# Designing a nanobody against an ArsR family regulator

The surface in question is a patch where a loop between two helical stretches lies beside a hairpin of strands. It mixes greasy side chains with charged ones and exposed backbone, and it belongs to an ArsR family DNA-binding transcriptional regulator from Acidobacteriaceae.

Target sequence: MPRSQQALSLTQVHLISRAIADETRFQILELIYRDGPMIVGSISGQLSVTAATTSHHVRELARADLISVTKDRQYRLLTGRHSTWRAYLSRLSNLAGDAPPSQDSLQIAVAEHTCISGLPC

The starting binder, a nanobody of 115 residues: QVQLVESGGGLVQAGGSLRLSCAASGFESPIIAMYWYRQAPGKEREWVAAILFLSGLKEYADSVKGRFTISRDNAKNTVYLQMNSLKPEDTAVYYCYVQSSGSYWGQGTQVTVSA

Predicted starting complex, target first:
Amino acid sequence: MPRSQQALSLTQVHLISRAIADETRFQILELIYRDGPMIVGSISGQLSVTAATTSHHVRELARADLISVTKDRQYRLLTGRHSTWRAYLSRLSNLAGDAPPSQDSLQIAVAEHTCISGLPC
Amino acid sequence: QVQLVESGGGLVQAGGSLRLSCAASGFESPIIAMYWYRQAPGKEREWVAAILFLSGLKEYADSVKGRFTISRDNAKNTVYLQMNSLKPEDTAVYYCYVQSSGSYWGQGTQVTVSA
């Protein structure tokens, strides 16, 4: 397993939780994670927020390691750090405990990535 | 006028390879970045790969890292997606997307990977 999929420290969990608490900042995160890499200017237009507001939120997301910022002359490309998000979810999942056994046994034994097709099973 | 022409799609068996092309023409403003997206039936369009034109920086979705390679030919203003070790879940319509002064989408090319 890549090291980025290890359990996050409590400090890292706190930083991420604070970063995603803002509604606008979470919308920015969703846009980057769902739609892939984008330049900062695209965010301002899509969400109807100022460039200053966008820059602030981008810095907070980058500080929490939820996104990467790559500079290319006057453009900043924003890329989602999915490994950070998965590690955060894993930490919260551990806090919540294992899934109830009866629900898992009743629903579907989803053999993701162990199926012949490669699609989630 | 701006044109994006995707080609290279088709039917291939699992484990096989395909190379997609996206030829861009008619741009009066510099191209900033070119992207590949894909959309499987009944699913939302998802990003696959991107290349920044100035630096040549390449980025990939986790689901395709190590299997797909994006590249470009500056002389022809063309971007390629080399798809290796194809899986049935890679079956989708693949779209070229260009960010310049505006945003431009191609018509898409079908990729079908049989088990």
């Amino acid at each position: 397993m890549p090291r980025s999929q290890q359990a996050l420290s409590l400090t890292q969990v706190h930083l991420i939780s604070r970063a995603i608490a803002d509604e606008t900042r979470f919308q920015i995160l969703e846009l980057i994670y769902r739609d892939g890499p984008m330049i900062v200017g695209s965010i301002s237009g899509q969400l109807s927020v100022t460039a200053a507001t966008t820059s602030h939120h981008v810095r907070e997301l980058a500080r929490a390691d939820l996104i990467s910022v790559t500079k290319d002359r006057q453009y900043r490309l924003l890329t989602g750090r999915h490994s950070t998000w998965r590690a955060y979810l894993s930490r919260l999942s551990n806090l919540a405990g294992d899934a109830p056994p009866s629900q898992d046994s009743l629903q579907i034994a989803v053999a993701e990535h162990t199926c012949i097709s490669g699609l989630p099973c | 006028q701006v044109q994006l022409v995707e080609s290279g799609g088709g039917l291939v068996q699992a484990g096989g390879s395909l190379r997609l092309s996206c030829a861009a023409s008619g741009f009066e403003s510099p191209i900033i970045a070119m992207y590949w997206y894909r959309q499987a039936p009944g699913k939302e369009r998802e990003w696959v790969a991107a290349i920044l034109f100035l630096s040549g920086l390449k980025e990939y979705a986790d689901s395709v890292k190590g299997r797909f390679t994006i590249s470009r030919d500056n002389a022809k203003n063309t971007v390629y997606l080399q798809m290796n070790s194809l899986k049935p879940e890679d079956t989708a319509v693949y779209y070229c997307y260009v960010q310049s002064s505006g945003s431009y989408w191609g018509q898409g090319t079908q990729v079908t990977v049989s088990a």

Residues are numbered sequentially along each chain, without an antibody numbering scheme. All structures and binding outcomes here are predictions from modelled interfaces, and none is measured. Each variant is built on and compared with the template, the best design so far. The first template is the starting nanobody, which has no reliable predicted position on the target.

## 1. Positions 54 and 99

The binder gets glycine in place of Leu54 in CDR2 and tyrosine in place of Gln99 in CDR3. Without a dependable starting pose, neither old residue has known contacts.

Predicted affinity increases, and this variant becomes the template. Tyr99 rests against the target's Ile39 and Ser42 and hydrogen bonds to the Ser42 backbone, while Gly54 only grazes the target's Arg73. A ring with a polar tip plausibly suits that partly greasy spot, though either substitution could contribute.

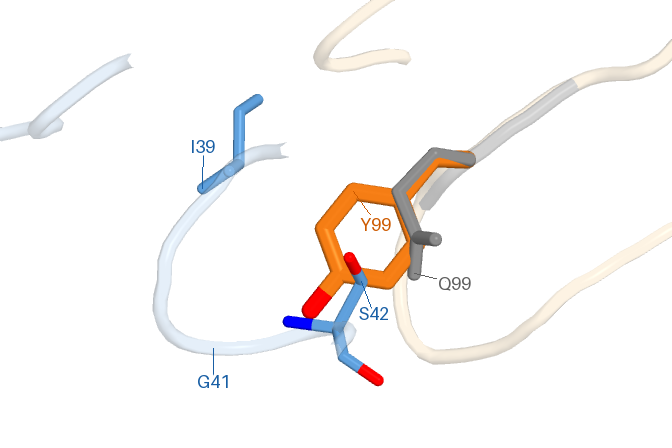
Tyrosine in place of Gln99 near the target's Ile39, Gly41 and Ser42, with the old side chain gray, the new one orange and target residues blue. These views use one predicted model apiece and draw its polar contacts as dashes; the text counts only contacts that most of the models share.

## 2. Positions 35 and 52

Next comes phenylalanine in place of both Tyr35 (CDR1) and Leu52 (CDR2). The tyrosine hydrogen bonds to the backbone of the target's Pro37, and the leucine lies against its Asp72 and Leu77.

The variant ranks lower and has no trustworthy pose. Removing the hydroxyl that can make the backbone bond is one possible cause, but the pair cannot be separated.

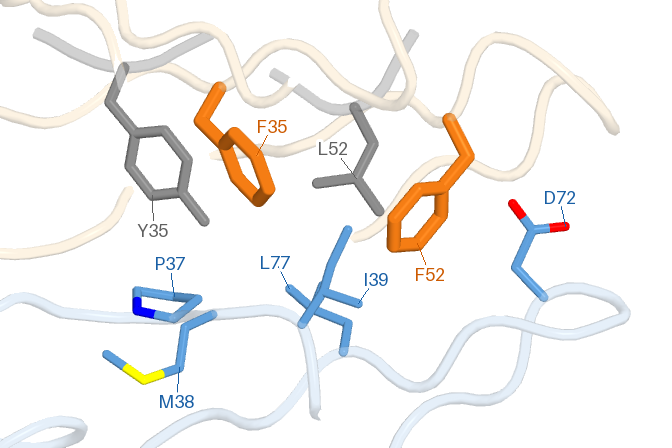
Phenylalanine in place of Tyr35 and Leu52, with the target's Pro37, Asp72 and Leu77.

## 3. Position 52

Here the only substitution is tyrosine in place of Leu52, the residue touching the target's Asp72 and Leu77.

Predicted affinity decreases sharply, and the binder's placement becomes uncertain. On this template, a larger side chain with a polar tip may fit poorly where leucine meets the hairpin.

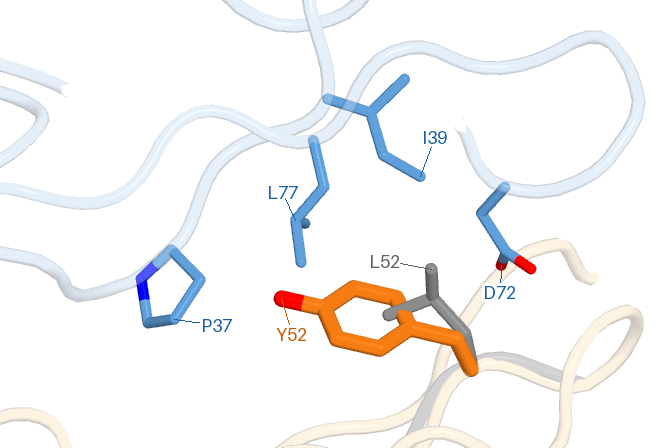
Tyrosine in place of Leu52, laid onto the earlier pose near the target's Asp72 and Leu77.

## 4. Position 33

This variant has methionine in place of Ala33, a CDR1 residue with no consistent target contact.

It ranks higher and takes over as the template. Met33 reaches the target's Leu77, and the pose shifts: the binder's Ala50 meets the target's Pro37, its Leu57 meets Leu77, and its Asp62 forms a salt bridge with Arg86. A flexible, nonpolar side chain probably fills space that alanine leaves empty.

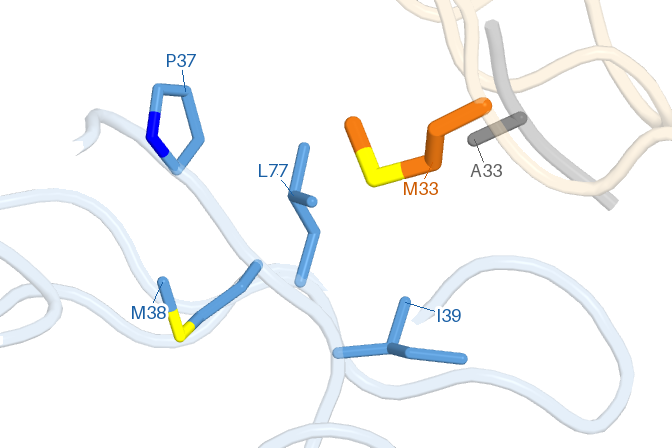
Methionine in place of Ala33, with the target's Pro37, Met38, Ile39 and Leu77.

## 5. Positions 57 and 99

The substitutions are glutamate in place of Leu57 in CDR2 and phenylalanine in place of Tyr99. Leu57 covers the target's Thr70 and Leu77, and Tyr99 its Ile39 and Ser42.

A large decrease in predicted affinity follows. Phe99 keeps both neighbours, but Glu57 hardly reaches its own. Lost packing and a negative charge near the target's Asp72 could explain the drop, although the missing hydroxyl at 99 may also matter.

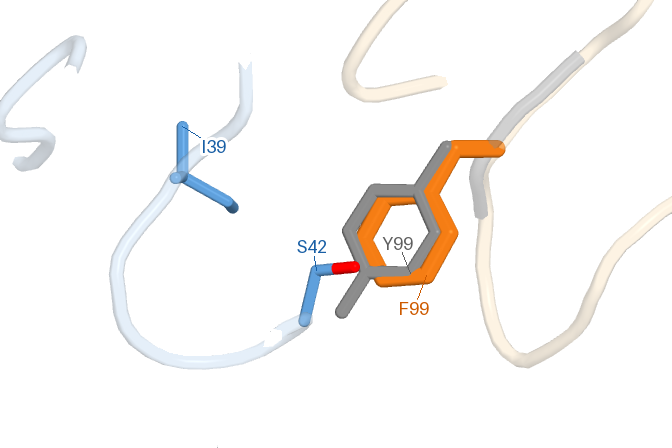
Phenylalanine in place of Tyr99 by the target's Ile39 and Ser42, with the old binder laid onto the new pose.

## 6. Position 33

Now the binder carries arginine in place of Met33, which leans on the target's Leu77.

The result ranks far lower, with no dependable pose. Arginine is long and flexible like methionine, but its charge is probably costly to bury among nonpolar residues.

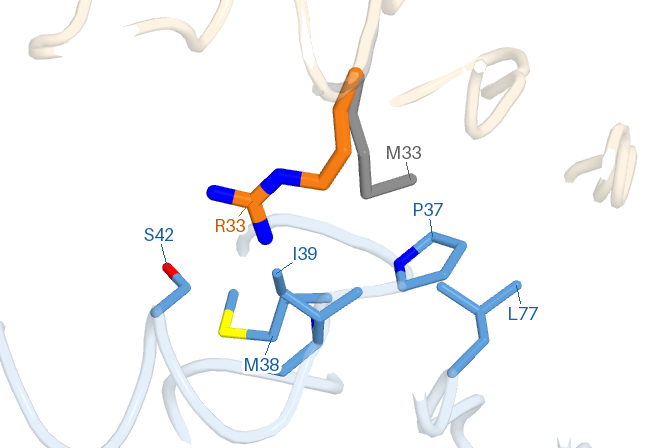
Arginine in place of Met33, laid onto the earlier pose near the target's Met38, Ile39 and Leu77.

## 7. Position 54

The substitution is tyrosine in place of Gly54, which just brushes the target's Arg73.

Predicted affinity is essentially unchanged, so the template stays. Tyr54 lies against Arg73 and hydrogen bonds to it. Such contacts may be worth little at the edge of an interface, where water competes for them.

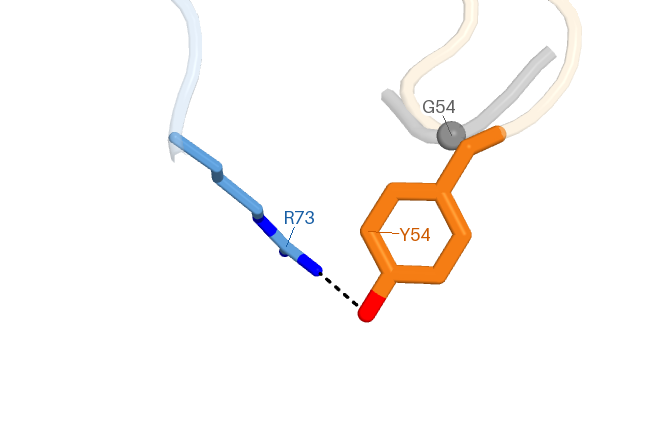
Tyrosine in place of Gly54 beside the target's Arg73, with the old binder laid onto the new pose.

## 8. Positions 52 and 55

CDR2 receives phenylalanine in place of Leu52 and isoleucine in place of Ser55. In this template Leu52 touches the target's Asp72 and Tyr75, and Ser55 hydrogen bonds to Asp72.

The variant ranks about level and is not carried forward. Phe52 adds the target's Leu77 to the old contacts, while Ile55 touches Asp72 without the hydrogen bond. A gain may offset a loss, or both may be neutral. Either way, a ring can fit at 52 in this setting.

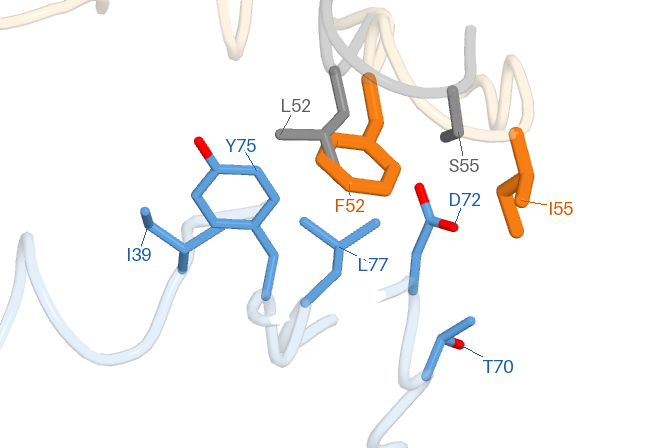
Phenylalanine in place of Leu52 and isoleucine in place of Ser55, with the target's Asp72, Tyr75 and Leu77.

## 9. Position 54

This time it is isoleucine in place of Gly54, whose only contact is a faint one with the target's Arg73.

The ranking hardly moves, and glycine stays. Ile54 settles against the target's Tyr75. As with tyrosine, an extra contact brings no gain, suggesting a tolerant position.

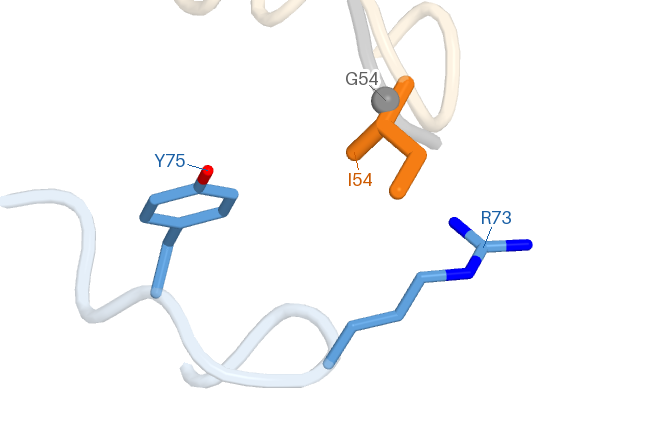
Isoleucine in place of Gly54, near the target's Arg73 and Tyr75.

## 10. Positions 35 and 55

The variant combines arginine in place of Tyr35 with histidine in place of Ser55. The old residues hydrogen bond to the target's Pro37 backbone and Asp72, respectively.

Predicted affinity decreases. Arg35 bonds to the backbone of the target's Asp35 and Pro37, and His55 bonds to its Asp72 and Arg73. The binder's Leu57 also engages Asp72, while its Ala50 loses Pro37. These added contacts do not explain the decline, though stripping water from polar groups may cost more than the bonds repay.

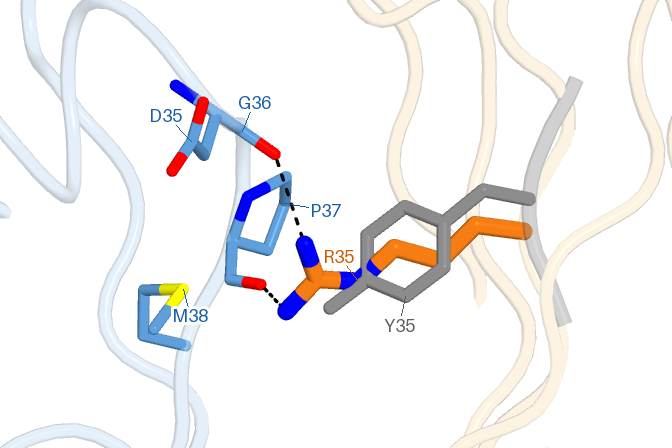
Arginine in place of Tyr35, with the target's Asp35, Gly36, Pro37 and Met38.

## 11. Positions 50 and 59

Two CDR2 residues touching the target's Pro37 change, with isoleucine in place of Ala50 and tryptophan in place of Glu59.

This pair ranks lower. Both keep Pro37, with Ile50 adding the target's Gly36 and Trp59 its Leu77, but the pose shifts. The binder's Met33 trades Leu77 for Met38, its Trp105 reaches Leu119, and its framework Tyr37 loses its hold on Asp35. The added bulk may push the binder out of a better fit.

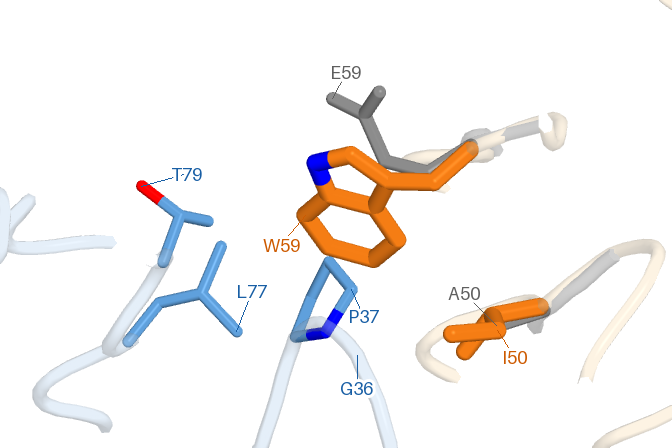
Isoleucine in place of Ala50 and tryptophan in place of Glu59 near the target's Pro37 and Leu77, with the old binder laid onto the new pose.

## 12. Positions 54 and 57

The binder takes glutamate in place of Gly54 and arginine in place of Leu57. The glycine skims the target's Arg73, and the leucine rests on its Thr70 and Leu77.

Predicted affinity increases, making this the new template. Arg57 keeps leucine's partners, and Glu54 lightly touches the target's Arg73, Gln74 and Tyr75. Arginine's long stem can pack much as leucine does, and the new charges may complement the target's Asp72 and Arg73. No salt bridge appears for either, however, and neither can be credited alone.

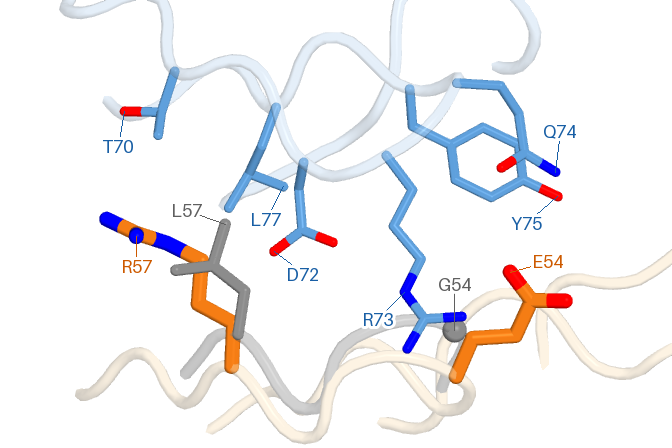
Glutamate in place of Gly54 and arginine in place of Leu57, with the target's Thr70, Asp72, Arg73 and Leu77.

## 13. Positions 33 and 57

Here we have phenylalanine in place of Met33 and serine in place of Arg57. Met33 now contacts the target's Met38 and Leu77, and Arg57 its Thr70 and Leu77.

The variant ranks much lower. Phe33 meets the target's Pro37, Ile39 and Leu77, while Ser57 scarcely reaches Thr70. The pose shifts, and despite some new contacts, the binder's Ile32 and Glu59 lose packing and its Tyr99 loses the backbone bond. A rigid ring at 33 and a gap at 57 could both contribute.

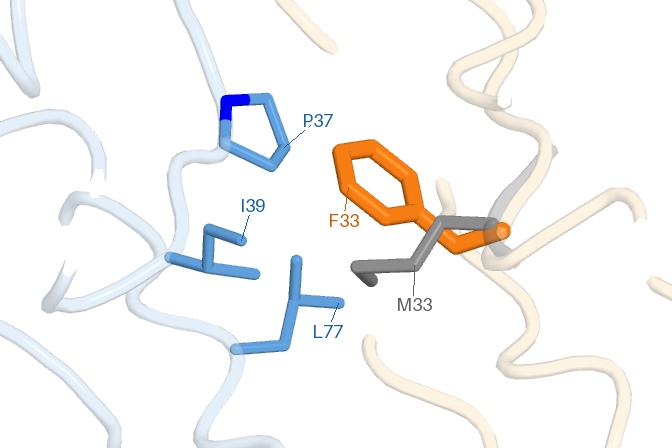
Phenylalanine in place of Met33 near the target's Pro37, Ile39 and Leu77, with the old binder laid onto the new pose.

## 14. Positions 32 and 99

This variant uses valine in place of Ile32 (CDR1) and leucine in place of Tyr99. Both old residues touch the target's Ile39. Ile32 also meets its Tyr75, and Tyr99 contacts Ser42 and bonds to that residue's backbone.

Predicted affinity holds about steady, and the template is kept. Val32 retains only Tyr75 and Leu99 only Ile39, while the binder's Glu54 closes on the target's Arg73. The bond to Ser42 seems dispensable here, perhaps because Ile39 remains covered.

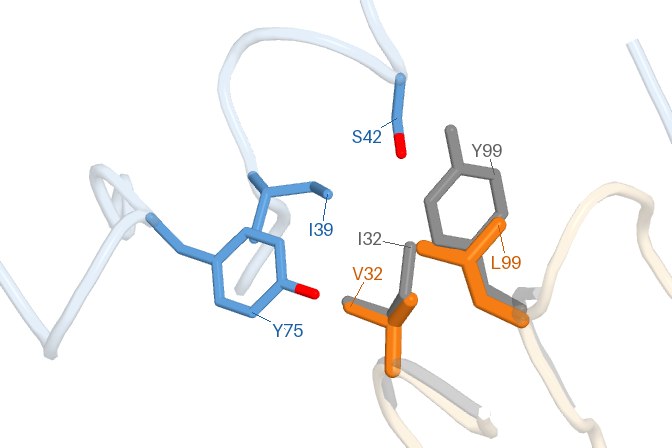
Valine in place of Ile32 and leucine in place of Tyr99 near the target's Ile39, Ser42 and Tyr75, with the old binder laid onto the new pose.

## 15. Positions 35 and 52

The substitutions are phenylalanine in place of Tyr35, which bonds to the target's Pro37 backbone, and isoleucine in place of Leu52, which touches its Asp72 and Leu77.

Predicted affinity decreases steeply. Phe35 touches Pro37 without the bond, and Ile52 keeps only Leu77. The binder's Met33 gains Pro37, but its Ile32 loses Ile39. Both variants with Phe35 fare poorly, which hints that the hydroxyl matters, but both also alter position 52.

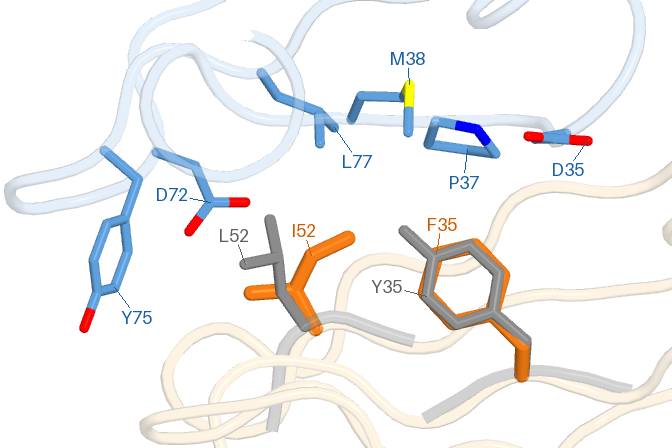
Phenylalanine in place of Tyr35 and isoleucine in place of Leu52, with the target's Pro37, Asp72 and Leu77.

## 16. Positions 54 and 57

Now it is leucine in place of Glu54 and serine in place of Arg57. Glu54 brushes the target's hairpin turn, and Arg57 lies across its Thr70 and Leu77.

This ranks lower. Leu54 grazes the target's Arg73, and Ser57 swaps the packing for a hydrogen bond to Asp72. The binder's Tyr99 gains a bond to the Gly41 backbone, but its Leu52 loses Leu77. Given the tolerance at 54, uncovering Leu77 seems the likelier cost.

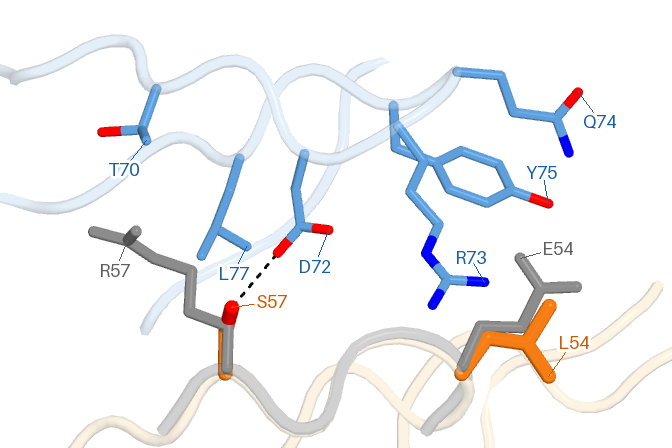
Leucine in place of Glu54 and serine in place of Arg57, with the target's Thr70, Asp72, Arg73 and Leu77.

## 17. Positions 57 and 99

The binder gets glutamine in place of Arg57, which covers the target's Thr70 and Leu77, and phenylalanine in place of Tyr99, which touches its Ile39 and bonds to the Ser42 backbone.

Predicted affinity decreases. Gln57 makes only glancing contact with the target's Asp72 and Leu77. Phe99 keeps its packing without the bond, and the binder's Glu54 moves against Arg73. Since variant 14 tolerates losing that bond, weaker packing at 57 is the more probable cause.

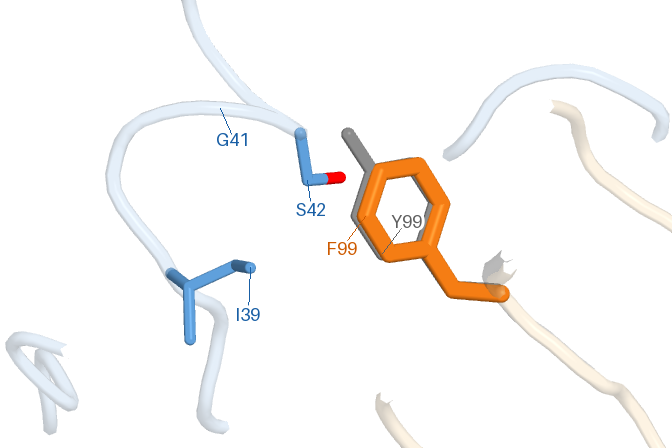
Phenylalanine in place of Tyr99 near the target's Ile39, Gly41 and Ser42, with the old binder laid onto the new pose.

## 18. Positions 52 and 99

This variant has glutamate in place of Leu52 and serine in place of Tyr99. The leucine sits against the target's Asp72 and Leu77, and the tyrosine against its Ile39 and Ser42.

It ranks far lower and cannot be placed reliably. Glutamate may be repelled by Asp72, and serine is probably too small to cover Ile39. Either could undo the fit.

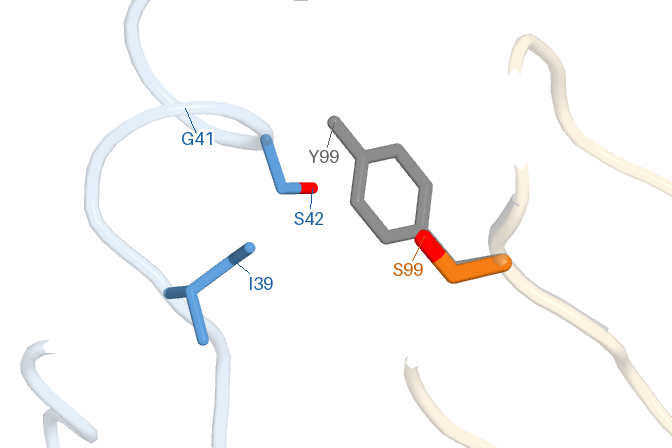
Serine in place of Tyr99, laid onto the earlier pose near the target's Ile39, Gly41 and Ser42.

## What this target wants

The best design is variant 12, which carries Met33, Glu54, Arg57 and Tyr99. It ranks far higher than the start, and its predicted interface is moderately confident.

Final sequence: QVQLVESGGGLVQAGGSLRLSCAASGFESPIIMMYWYRQAPGKEREWVAAILFESGRKEYADSVKGRFTISRDNAKNTVYLQMNSLKPEDTAVYYCYVYSSGSYWGQGTQVTVSA

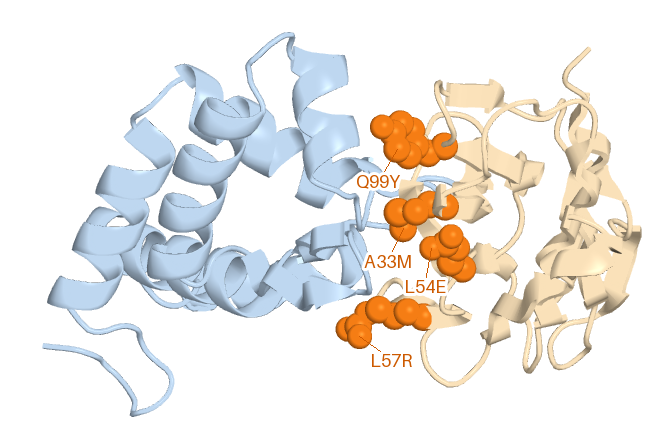
The whole final complex, with the target pale blue, the binder pale orange and side chains that differ from the start as orange spheres.

The predictions favor covering the target's Leu77 and Ile39. Around Leu77, the binder does best with flexible, nonpolar methionine at 33, leucine at 52, and a side chain at 57 that also reaches Thr70, such as arginine or leucine. Its Glu59 joins them, touching the target's Pro37, Leu77 and Thr79. Ile39 is covered by the binder's Ile32 and a sizeable residue at 99, where tyrosine serves and leucine appears tolerable.

Along the target's loop, the predictions favor keeping the binder's Tyr35, which bonds to the Pro37 backbone. Its framework Tyr37 bonds to the Asp35 backbone and its Trp47 lies over the loop, though neither is varied here. At the hairpin, the binder's Ser55 bonds to Asp72, and position 54 accepts diverse side chains.

The clearest things to avoid are arginine at 33 and tyrosine at 52, each tested alone. Paired substitutions also argue against serine, glutamine or glutamate at 57, replacing Tyr35, adding bulk at both 50 and 59, and making both 52 and 99 polar. Throughout, the predictions favor a well-covered nonpolar patch over extra hydrogen bonds around it.